Engineer: The target is a bacterial ribosomal RNA small subunit methyltransferase G.

Target sequence: MQERELLIIYKEFLKKYNKVLNLTSKNVNLDEIINQSIYIEKFIEKNSKIMDVGSGGGIVGIPLKIIRNDLVVYLIERSQKKSTFLQIVIKKLNLSNIFVINEDYRNLKISEKFDVIIARALGNYHFFIKTLKKFLKEGGKFIIFSDFECEEFKTIKEKIGNLVISILIPLKF

Starting minibinder: QKLSKEDKERKHLKKRKEELEIFRDFLEELREYLKSDDPSGPDGDDENDEPEKQEREFESIRKAAAKIEKELKKALQ

Folding the sequences together gives this model.
């Protein structure tokens, strides 16, 4: 019940301010995208630390945090305006253990390691994987909201309607 | 007949007016965020550079809002 209320508040806030902040793609079905984001929670172990890269309006990381309060979530967003939106939303929803890093992921200098690293609508996934593999914990995985595979990884594909989600697990750590 | 051209201009102006109103609402959300985050405010001193970075972020947003407001004022004159 509280989760449903938080998702409604988040969705209405995003829908309103997307009109001027370009937080997500135009003409998207927010219910569909949020459901796709929530779908991946089954592939995320309890108490996992998660990196959501190119978070935009938080369309993946924030819904996940709402339904899985056990997660620690890092939102990586290079846009100053989008990062400010994320900070305001996190405070408005009173969410804890969720953090915004206003950086280009290519320049990220943090000591944290992650159980799951996630990307949606980012592109250039070979470079993305190569750049961020160093932040992945042993036994960790990438989750990419696109049909993608890479030679050094075991790939599990999941289909949600017309969307393919690719889960990449390193063959060698 | 050439109602289409004037209708397009009216729709465009209405859309920009709506965008300015939403942006103004966002500035109010930002103001509330700044107020509740720390009443003593960021004096920017200090040992912590996060307040200075936040202030730059907020100024960037204020500048974007001012630009849209200026465009709207010109369109209404």
């Amino acid at each position: 019940m509280q989760e449903r209320e938080l998702l409604i508040i988040y969705k209405e806030f995003l829908k309103k301010y997307n009109k001027v902040l370009n937080l997500t793609s135009k003409n998207v079905n927010l219910d569909e995208i949020i459901n796709q984001s929530i779908y991946i929670e089954k592939f995320i172990e309890k108490n996992s630390k998660i990196m959501d890269v190119g978070s935009g309006g938080g369309i993946v990381g924030i819904p996940l945090k709402i339904i899985r309060n056990d997660l620690v979530v890092y939102l990586i967003e290079r846009s100053q305006k989008k990062s400010t939106f994320l900070q305001i939303v996190i405070k408005k929803l009173n969410l804890s253990n969720i953090f915004v890093i206003n950086e280009d992921y290519r320049n990220l200098k943090i000591s944290e390691k992650f159980d799951v690293i996630i990307a949606r609508a980012l592109g250039n996934y070979h470079f993305f994987i190569k750049t961020l593999k160093k932040f992945l914990k042993e036994g960790g995985k990438f989750i990419i909201f696109s049909d993608f595979e890479c030679e050094e990884f075991k790939t599990i594909k999941e289909k949600i309607g017309n969307l393919v989600i690719s889960i990449l697990i390193p063959l060698k750590f | 007949q050439k109602l289409s051209k004037e209708d397009k201009e009216r729709k465009h102006l209405k859309k920009r007016k709506e965008e300015l109103e939403i942006f103004r609402d966002f500035l109010e959300e930002l103001r509330e965020y700044l107020k509740s985050d720390d009443p003593s405010g960021p004096d920017g001193d200090d040992e912590n550079d996060e307040p200075e970075k936040q202030e730059r972020e907020f100024e960037s947003i204020r500048k974007a809002a001012a630009k849209i407001e200026k465009e709207l004022k010109k369109a209404l004159q």

Analyst: Every structure and outcome here comes from computer prediction, not measurement.

Engineer: Take Lys5Pro + Leu30Ile in the binder. Lys5 has no steady contact, and Leu30 rests on target Ile88. What happens to binding?

Analyst: Predicted binding increases, making this the baseline. Pro5 stays off the interface, while Ile30 shifts to target Thr84. Binder Glu57 and Ser60 gain hydrogen bonds to target Gln87 and Asn102, though Lys53 loses its own to Asn102. The branched isoleucine may reseat the helices.

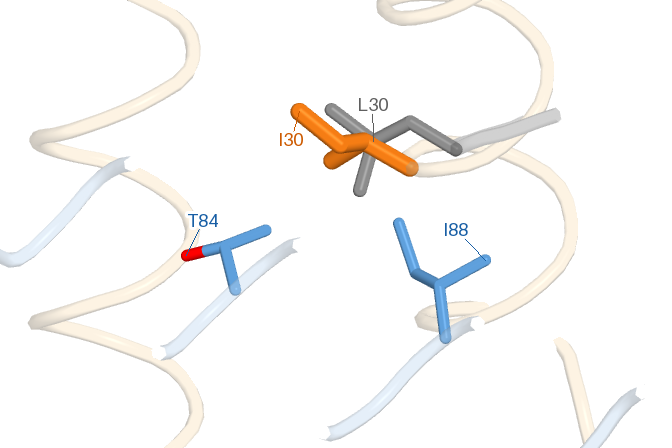
Leu30Ile beside target Thr84 and Ile88, with the old side chain gray, the new one orange and target residues blue. Each close-up shows one of several predicted models, with close polar atoms joined by dashes; some don't hold up in repeat predictions, and the text doesn't count them.

Engineer: Is Glu29Ser + Asp38Pro + Glu57Leu predicted to bind better? Glu29 touches target Phe13 and Ile88 and salt-bridges Lys92, Asp38 is free, and Glu57 hydrogen-bonds to target Gln87.

Analyst: No, predicted comparable, so the baseline stays. Ser29 keeps only Ile88, Leu57 packs against Gln87, and Pro38 is free. The lost polar links may be dispensable, or offset by new loop contacts with target Lys91 and Phe99.

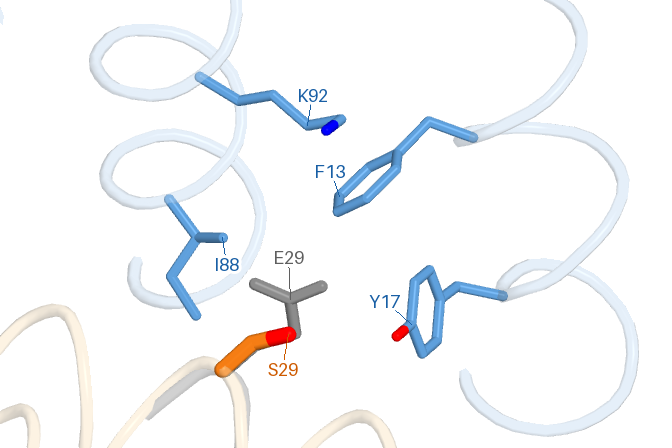
Glu29Ser with target Phe13, Tyr17, Ile88 and Lys92.

Engineer: Does Glu19Gln + Ile22Thr + Ile68Ala leave binding intact? Glu19 meets target Val20, Ile22 spans target Lys16, Tyr17, Lys19 and Val20, and Ile68 lies against target Lys81.

Analyst: No, it impairs predicted binding. Gln19 only grazes the target, Thr22 keeps just Tyr17 and Val20, and Ala68 loses contact. Shrinking both isoleucines probably removes useful nonpolar surface, including cover for the carbon stems of the target's lysines.

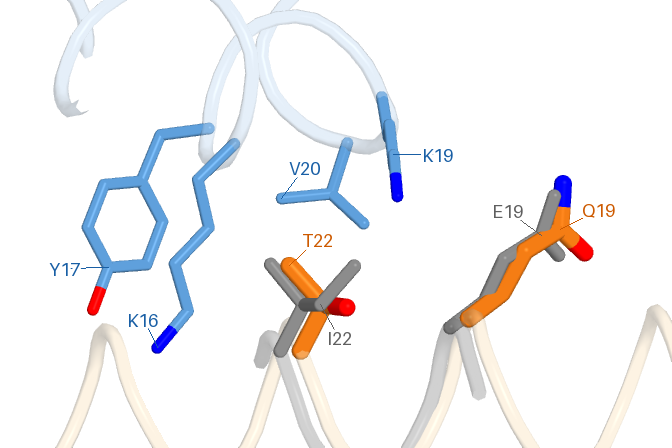
Ile22Thr and Glu19Gln with target Lys16, Tyr17, Lys19 and Val20.

Engineer: Asp25 touches target Tyr17 and salt-bridges Lys16, while Ser36 hydrogen-bonds to target Lys91. Up, down or flat after Asp25Tyr + Ser36Arg?

Analyst: Far down in the prediction. No reliable bound arrangement emerges, so I can't describe new contacts. Removing an acid beside one target lysine and adding a positive charge beside another could both hurt.

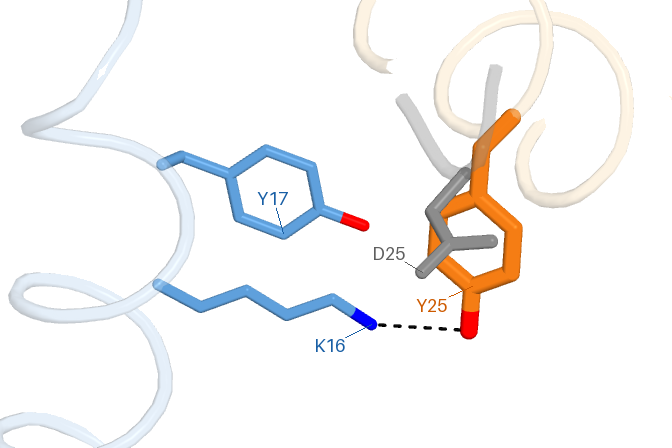
Asp25Tyr with target Lys16 and Tyr17.

Engineer: Would Tyr33Glu + Ser60Tyr hold the target more firmly? Tyr33 covers target Gln87, Ile88 and Lys91, and Ser60 hydrogen-bonds to target Asn102.

Analyst: No, less firmly, as modelled. Glu33 just brushes target Lys91 and Tyr60 brushes Lys81, while binder Glu57 and Ile61 lose their contacts. Glutamate probably can't replace the ring's packing, and tyrosine may be too bulky at 60.

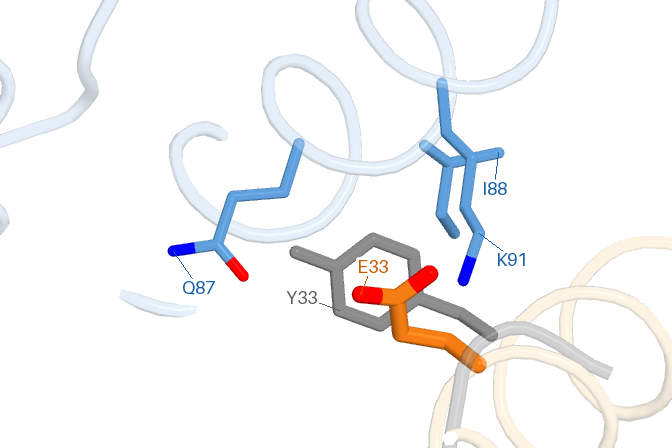
Tyr33Glu with target Gln87, Ile88 and Lys91.

Engineer: Phe23 sits on target Val20, Ser36 bonds to target Lys91, and Glu57 to target Gln87. What does Phe23Met + Ser36Asp + Glu57Arg do?

Analyst: Predicted binding increases, and this becomes the baseline. Met23 keeps Val20, Asp36 lightly touches Lys91, and Arg57 lies against Gln87. With both hydrogen bonds gone, the contacts don't explain the gain, though an acid near Lys91 may help electrostatically.

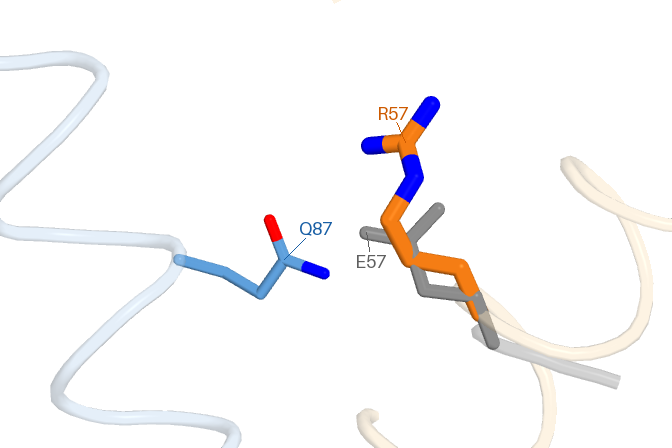
Glu57Arg with target Gln87.

Engineer: Is Glu19Gln + Leu20Ile + Lys53Tyr + Ser60Thr the better binder? Glu19 touches target Val20, Ser60 bonds to target Asn102, and Leu20 and Lys53 have no steady partner.

Analyst: Yes, predicted better, so it is the new baseline. Gln19 adds a hydrogen bond to the target's Lys19 backbone, Tyr53 reaches target Ile101, and Ile20 stays free. Thr60 keeps its bond and packs against target Gln80 and Asn102, plausibly helped by its extra methyl. Binder Arg56 also pairs with target Glu103. No single mutation can take the credit.

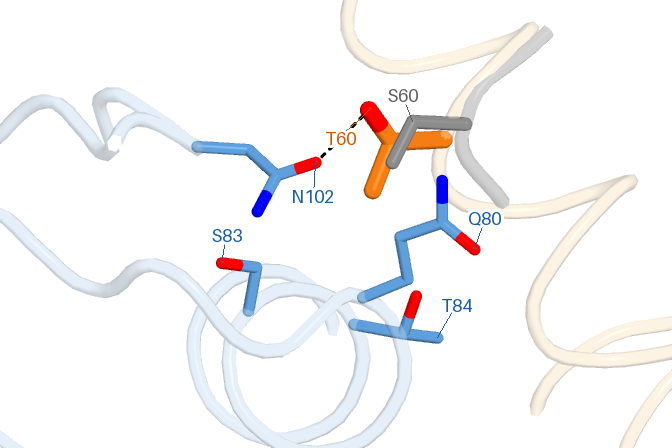
Ser60Thr with target Gln80, Ser83, Thr84 and Asn102.

Engineer: Does binding survive Met23Ala + Asp25Asn + Pro51Lys + Arg56Leu? Met23 covers target Val20, Asp25 and Arg56 salt-bridge target Lys16 and Glu103, and Pro51 is free.

Analyst: No, predicted binding is badly impaired. Ala23 hardly reaches Val20, and Lys51 and Leu56 make no lasting contact. Asn25 still packs on the target but lacks the charge. Losing both salt bridges along with nonpolar cover is the likely cause.

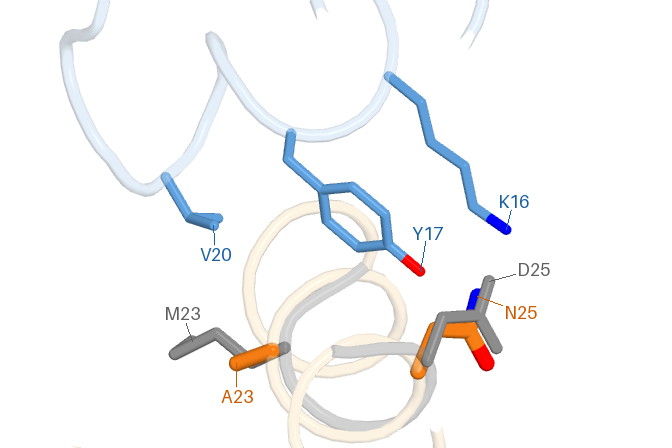
Asp25Asn and Met23Ala with target Lys16, Tyr17 and Val20.

Engineer: Ile61 touches target Thr84 and Gln87, and Glu71 salt-bridges target Lys81. Up, down or flat with Ile61Ala + Glu71Asp?

Analyst: Flat, by prediction, so the baseline stands. Asp71 keeps the bridge, while Ala61 only skims Thr84. Bulk at 61 appears dispensable.

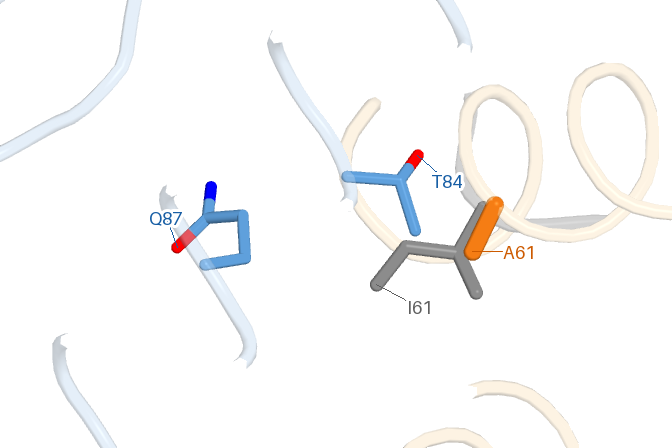
Ile61Ala with target Thr84 and Gln87.

Engineer: Would Glu18Asn + Phe26Leu + Tyr53Trp + Glu71Met grip more firmly? Glu18 and Glu71 pair with target Lys19 and Lys81. Phe26 nestles among target Tyr17, Leu21, Thr84, Phe85 and Ile88, and Tyr53 touches target Ile101.

Analyst: No, about as firmly in the model. Both bridges go, and Leu26 keeps only Tyr17 and Leu21. Trp53 spreads across target Tyr74, Phe99, Val100 and Ile101, so its larger ring may offset those losses.

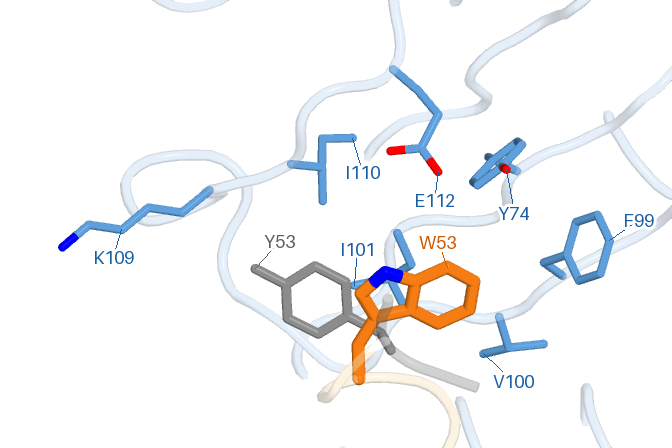
Tyr53Trp with target residues including Tyr74, Phe99, Val100 and Ile101.

Engineer: What happens with Ile22Gln + Glu52Trp + Thr60Gln + Glu71Trp? Ile22 spans the target patch from Lys16 to Val20, Glu52 is free, Thr60 meets target Gln80 and Asn102, and Glu71 pairs with target Lys81.

Analyst: Predicted binding decreases. Gln22 bonds to the Lys16 backbone but packs only on Val20. Gln60 bonds to Gln80 and leaves Asn102, while Trp71 and binder Ala64 and Ile68 no longer hold Lys81. Trp52 reaches target Glu103, Lys109 and Ile110, but that apparently can't repay the lost packing.

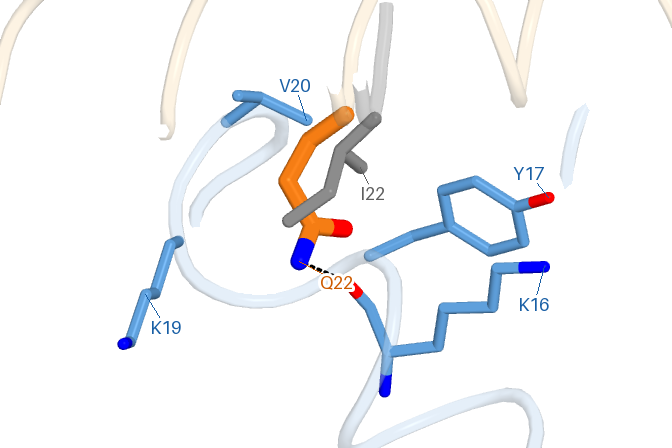
Ile22Gln with target Lys16, Tyr17, Lys19 and Val20.

Engineer: Is Ile68Ala + Leu72Arg predicted to bind better? Ile68 leans on target Lys81, and Leu72 has no steady target contact.

Analyst: No, predicted far worse. Neither new residue holds the target. Both variants with Ile68Ala fall, suggesting that packing on Lys81 matters. Arg72 might also disturb the binder's fold or repel nearby lysines.

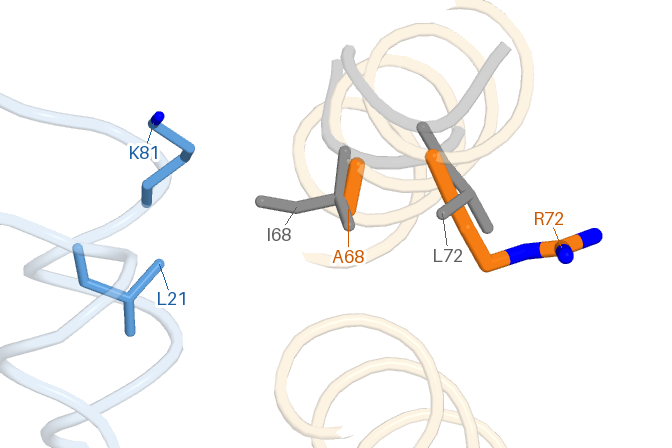
Ile68Ala and Leu72Arg with target Leu21 and Lys81.

Engineer: Does Glu29Leu + Lys67Leu preserve binding? Glu29 touches target Phe13 and Ile88 and pairs with Lys92. Lys67 bonds to target Gln80 and touches Lys81.

Analyst: Yes, predicted binding is essentially untouched, and the baseline stays. Leu29 packs on target Phe13, Tyr17 and Ile88, and Leu67 keeps Lys81. As with Ser29, the Lys92 bridge looks optional.

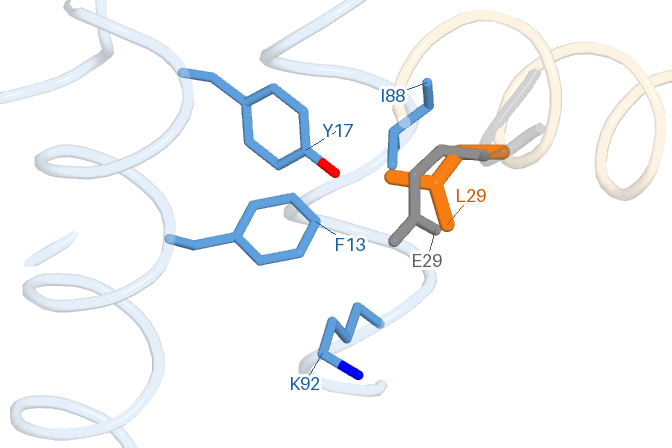
Glu29Leu with target Phe13, Tyr17, Ile88 and Lys92.

Engineer: Asp25 touches target Tyr17 and pairs with Lys16, while Gln54 grazes target Gln87, Phe99 and Val100. Which way does Asp25Glu + Gln54Glu go?

Analyst: Flat, as computed. Glu25 loses Tyr17 but keeps the bridge, and Glu54 settles on Phe99. Beside the large drops in variants carrying Tyr25 or Asn25, this suggests the negative charge matters, though those had other mutations too.

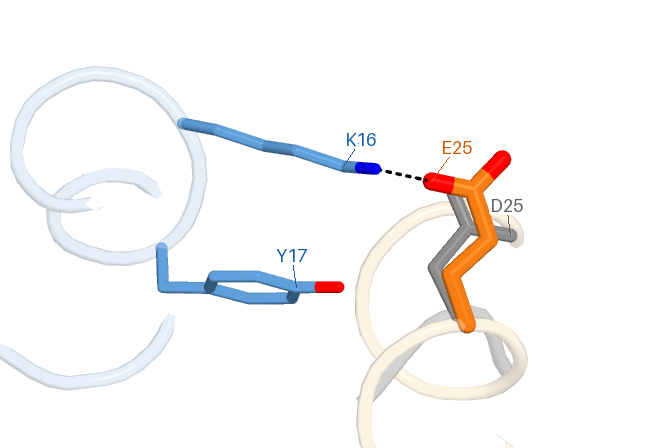
Asp25Glu with target Lys16 and Tyr17.

Engineer: Would Ile22Val + Pro51Lys + Glu52Gln + Lys63Arg hold on more firmly? Ile22 covers target Lys16, Tyr17, Lys19 and Val20, Lys63 touches target Gln80, and the two loop residues are free.

Analyst: No, the predicted hold is about the same. Val22 gives up only Lys19, Arg63 keeps Gln80, and Lys51 and Gln52 stay free. Unlike threonine or glutamine, valine remains wholly nonpolar, which probably suits this patch.

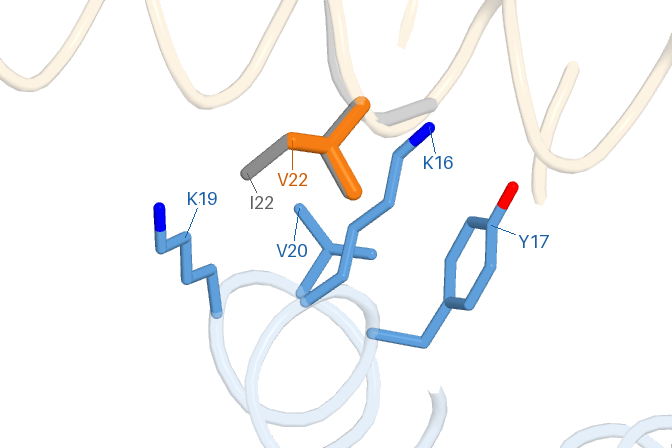
Ile22Val with target Lys16, Tyr17, Lys19 and Val20.

Engineer: What about Ile61Ala + Lys67Leu + Leu76Lys? Ile61 meets target Thr84 and Gln87, Lys67 meets target Gln80 and Lys81, and Leu76 is off the interface.

Analyst: Predicted binding stays put. Ala61 and Leu67 make only glancing contact, and Lys76 has no steady partner. This again suggests that neither 61 nor 67 carries much of the interface.

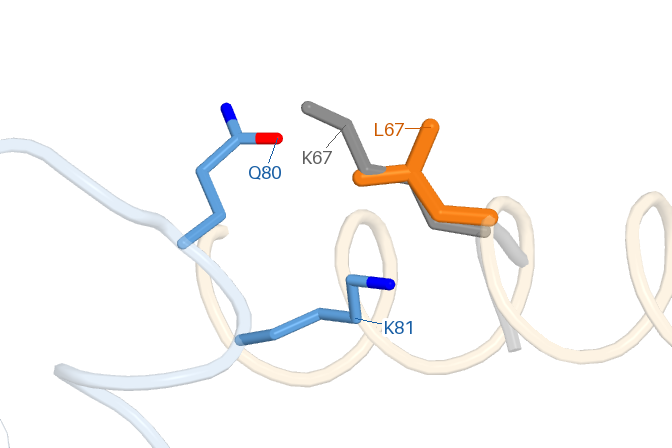
Lys67Leu with target Gln80 and Lys81.

Engineer: Is Leu27Ile + Tyr33Leu + Asp37Lys + Lys67Gln a better binder? Leu27 is free, Tyr33 covers target Gln87, Ile88 and Lys91, Asp37 grazes target Lys91, and Lys67 bonds to target Gln80.

Analyst: No, predicted comparable. Leu33 keeps Gln87 and Lys91, Gln67 keeps the hydrogen bond, and Ile27 and Lys37 are free. Leucine seems to supply packing that Glu33 could not, although new hydrogen bonds from binder Tyr53 to target Gln87 and the Val100 backbone may compensate.

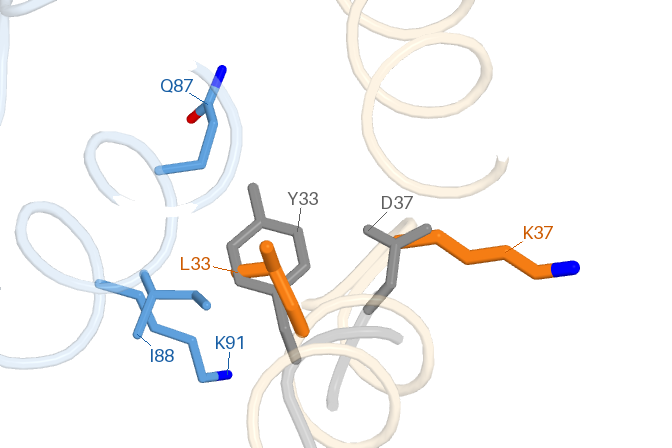
Tyr33Leu and Asp37Lys with target Gln87, Ile88 and Lys91.

Engineer: Which design comes out best overall?

Analyst: The baseline carrying Lys5Pro + Glu19Gln + Leu20Ile + Phe23Met + Leu30Ile + Ser36Asp + Lys53Tyr + Glu57Arg + Ser60Thr. It is predicted to bind far better than the start, with a confidently modelled interface.

Final sequence: QKLSPEDKERKHLKKRKEQIEIMRDFLEEIREYLKDDDPSGPDGDDENDEPEYQERRFETIRKAAAKIEKELKKALQ

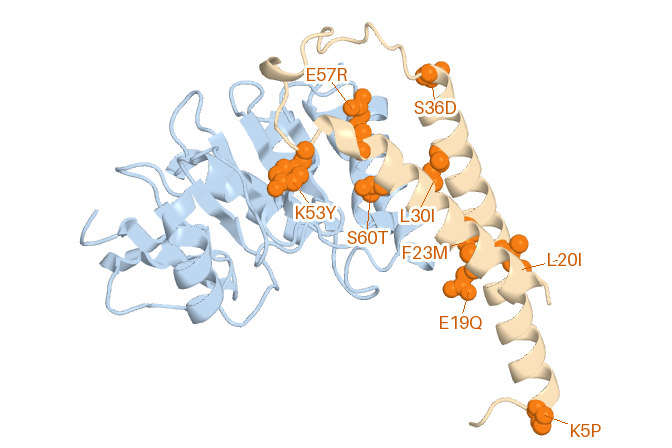
The final complex, with the target pale blue, the binder pale orange and side chains that differ from the start as orange spheres.

Engineer: So what does this target want from a binder?

Analyst: The predictions favor nonpolar packing bordered by acids facing the target's lysines, though mutations always come in groups, so individual roles are inferred. On the binder's first helix, that means isoleucine or valine at 22, a sizeable nonpolar residue at 23 over target Val20, and an acid at 25 for target Lys16. It also means phenylalanine or perhaps leucine at 26, isoleucine at 30, and tyrosine or leucine at 33.

Further along, they favor an aromatic at 53 against the target's strand, arginine at 56 for target Glu103, a small hydroxyl residue at 60 for target Asn102, and isoleucine at 68 against target Lys81. Positions 29, 61 and 67 are tolerant. The changes to avoid are polar residues at 22, alanine at 23 or 68, a neutral residue at 25, glutamate at 33, long or bulky side chains at 60, and possibly arginine at 36 or 72.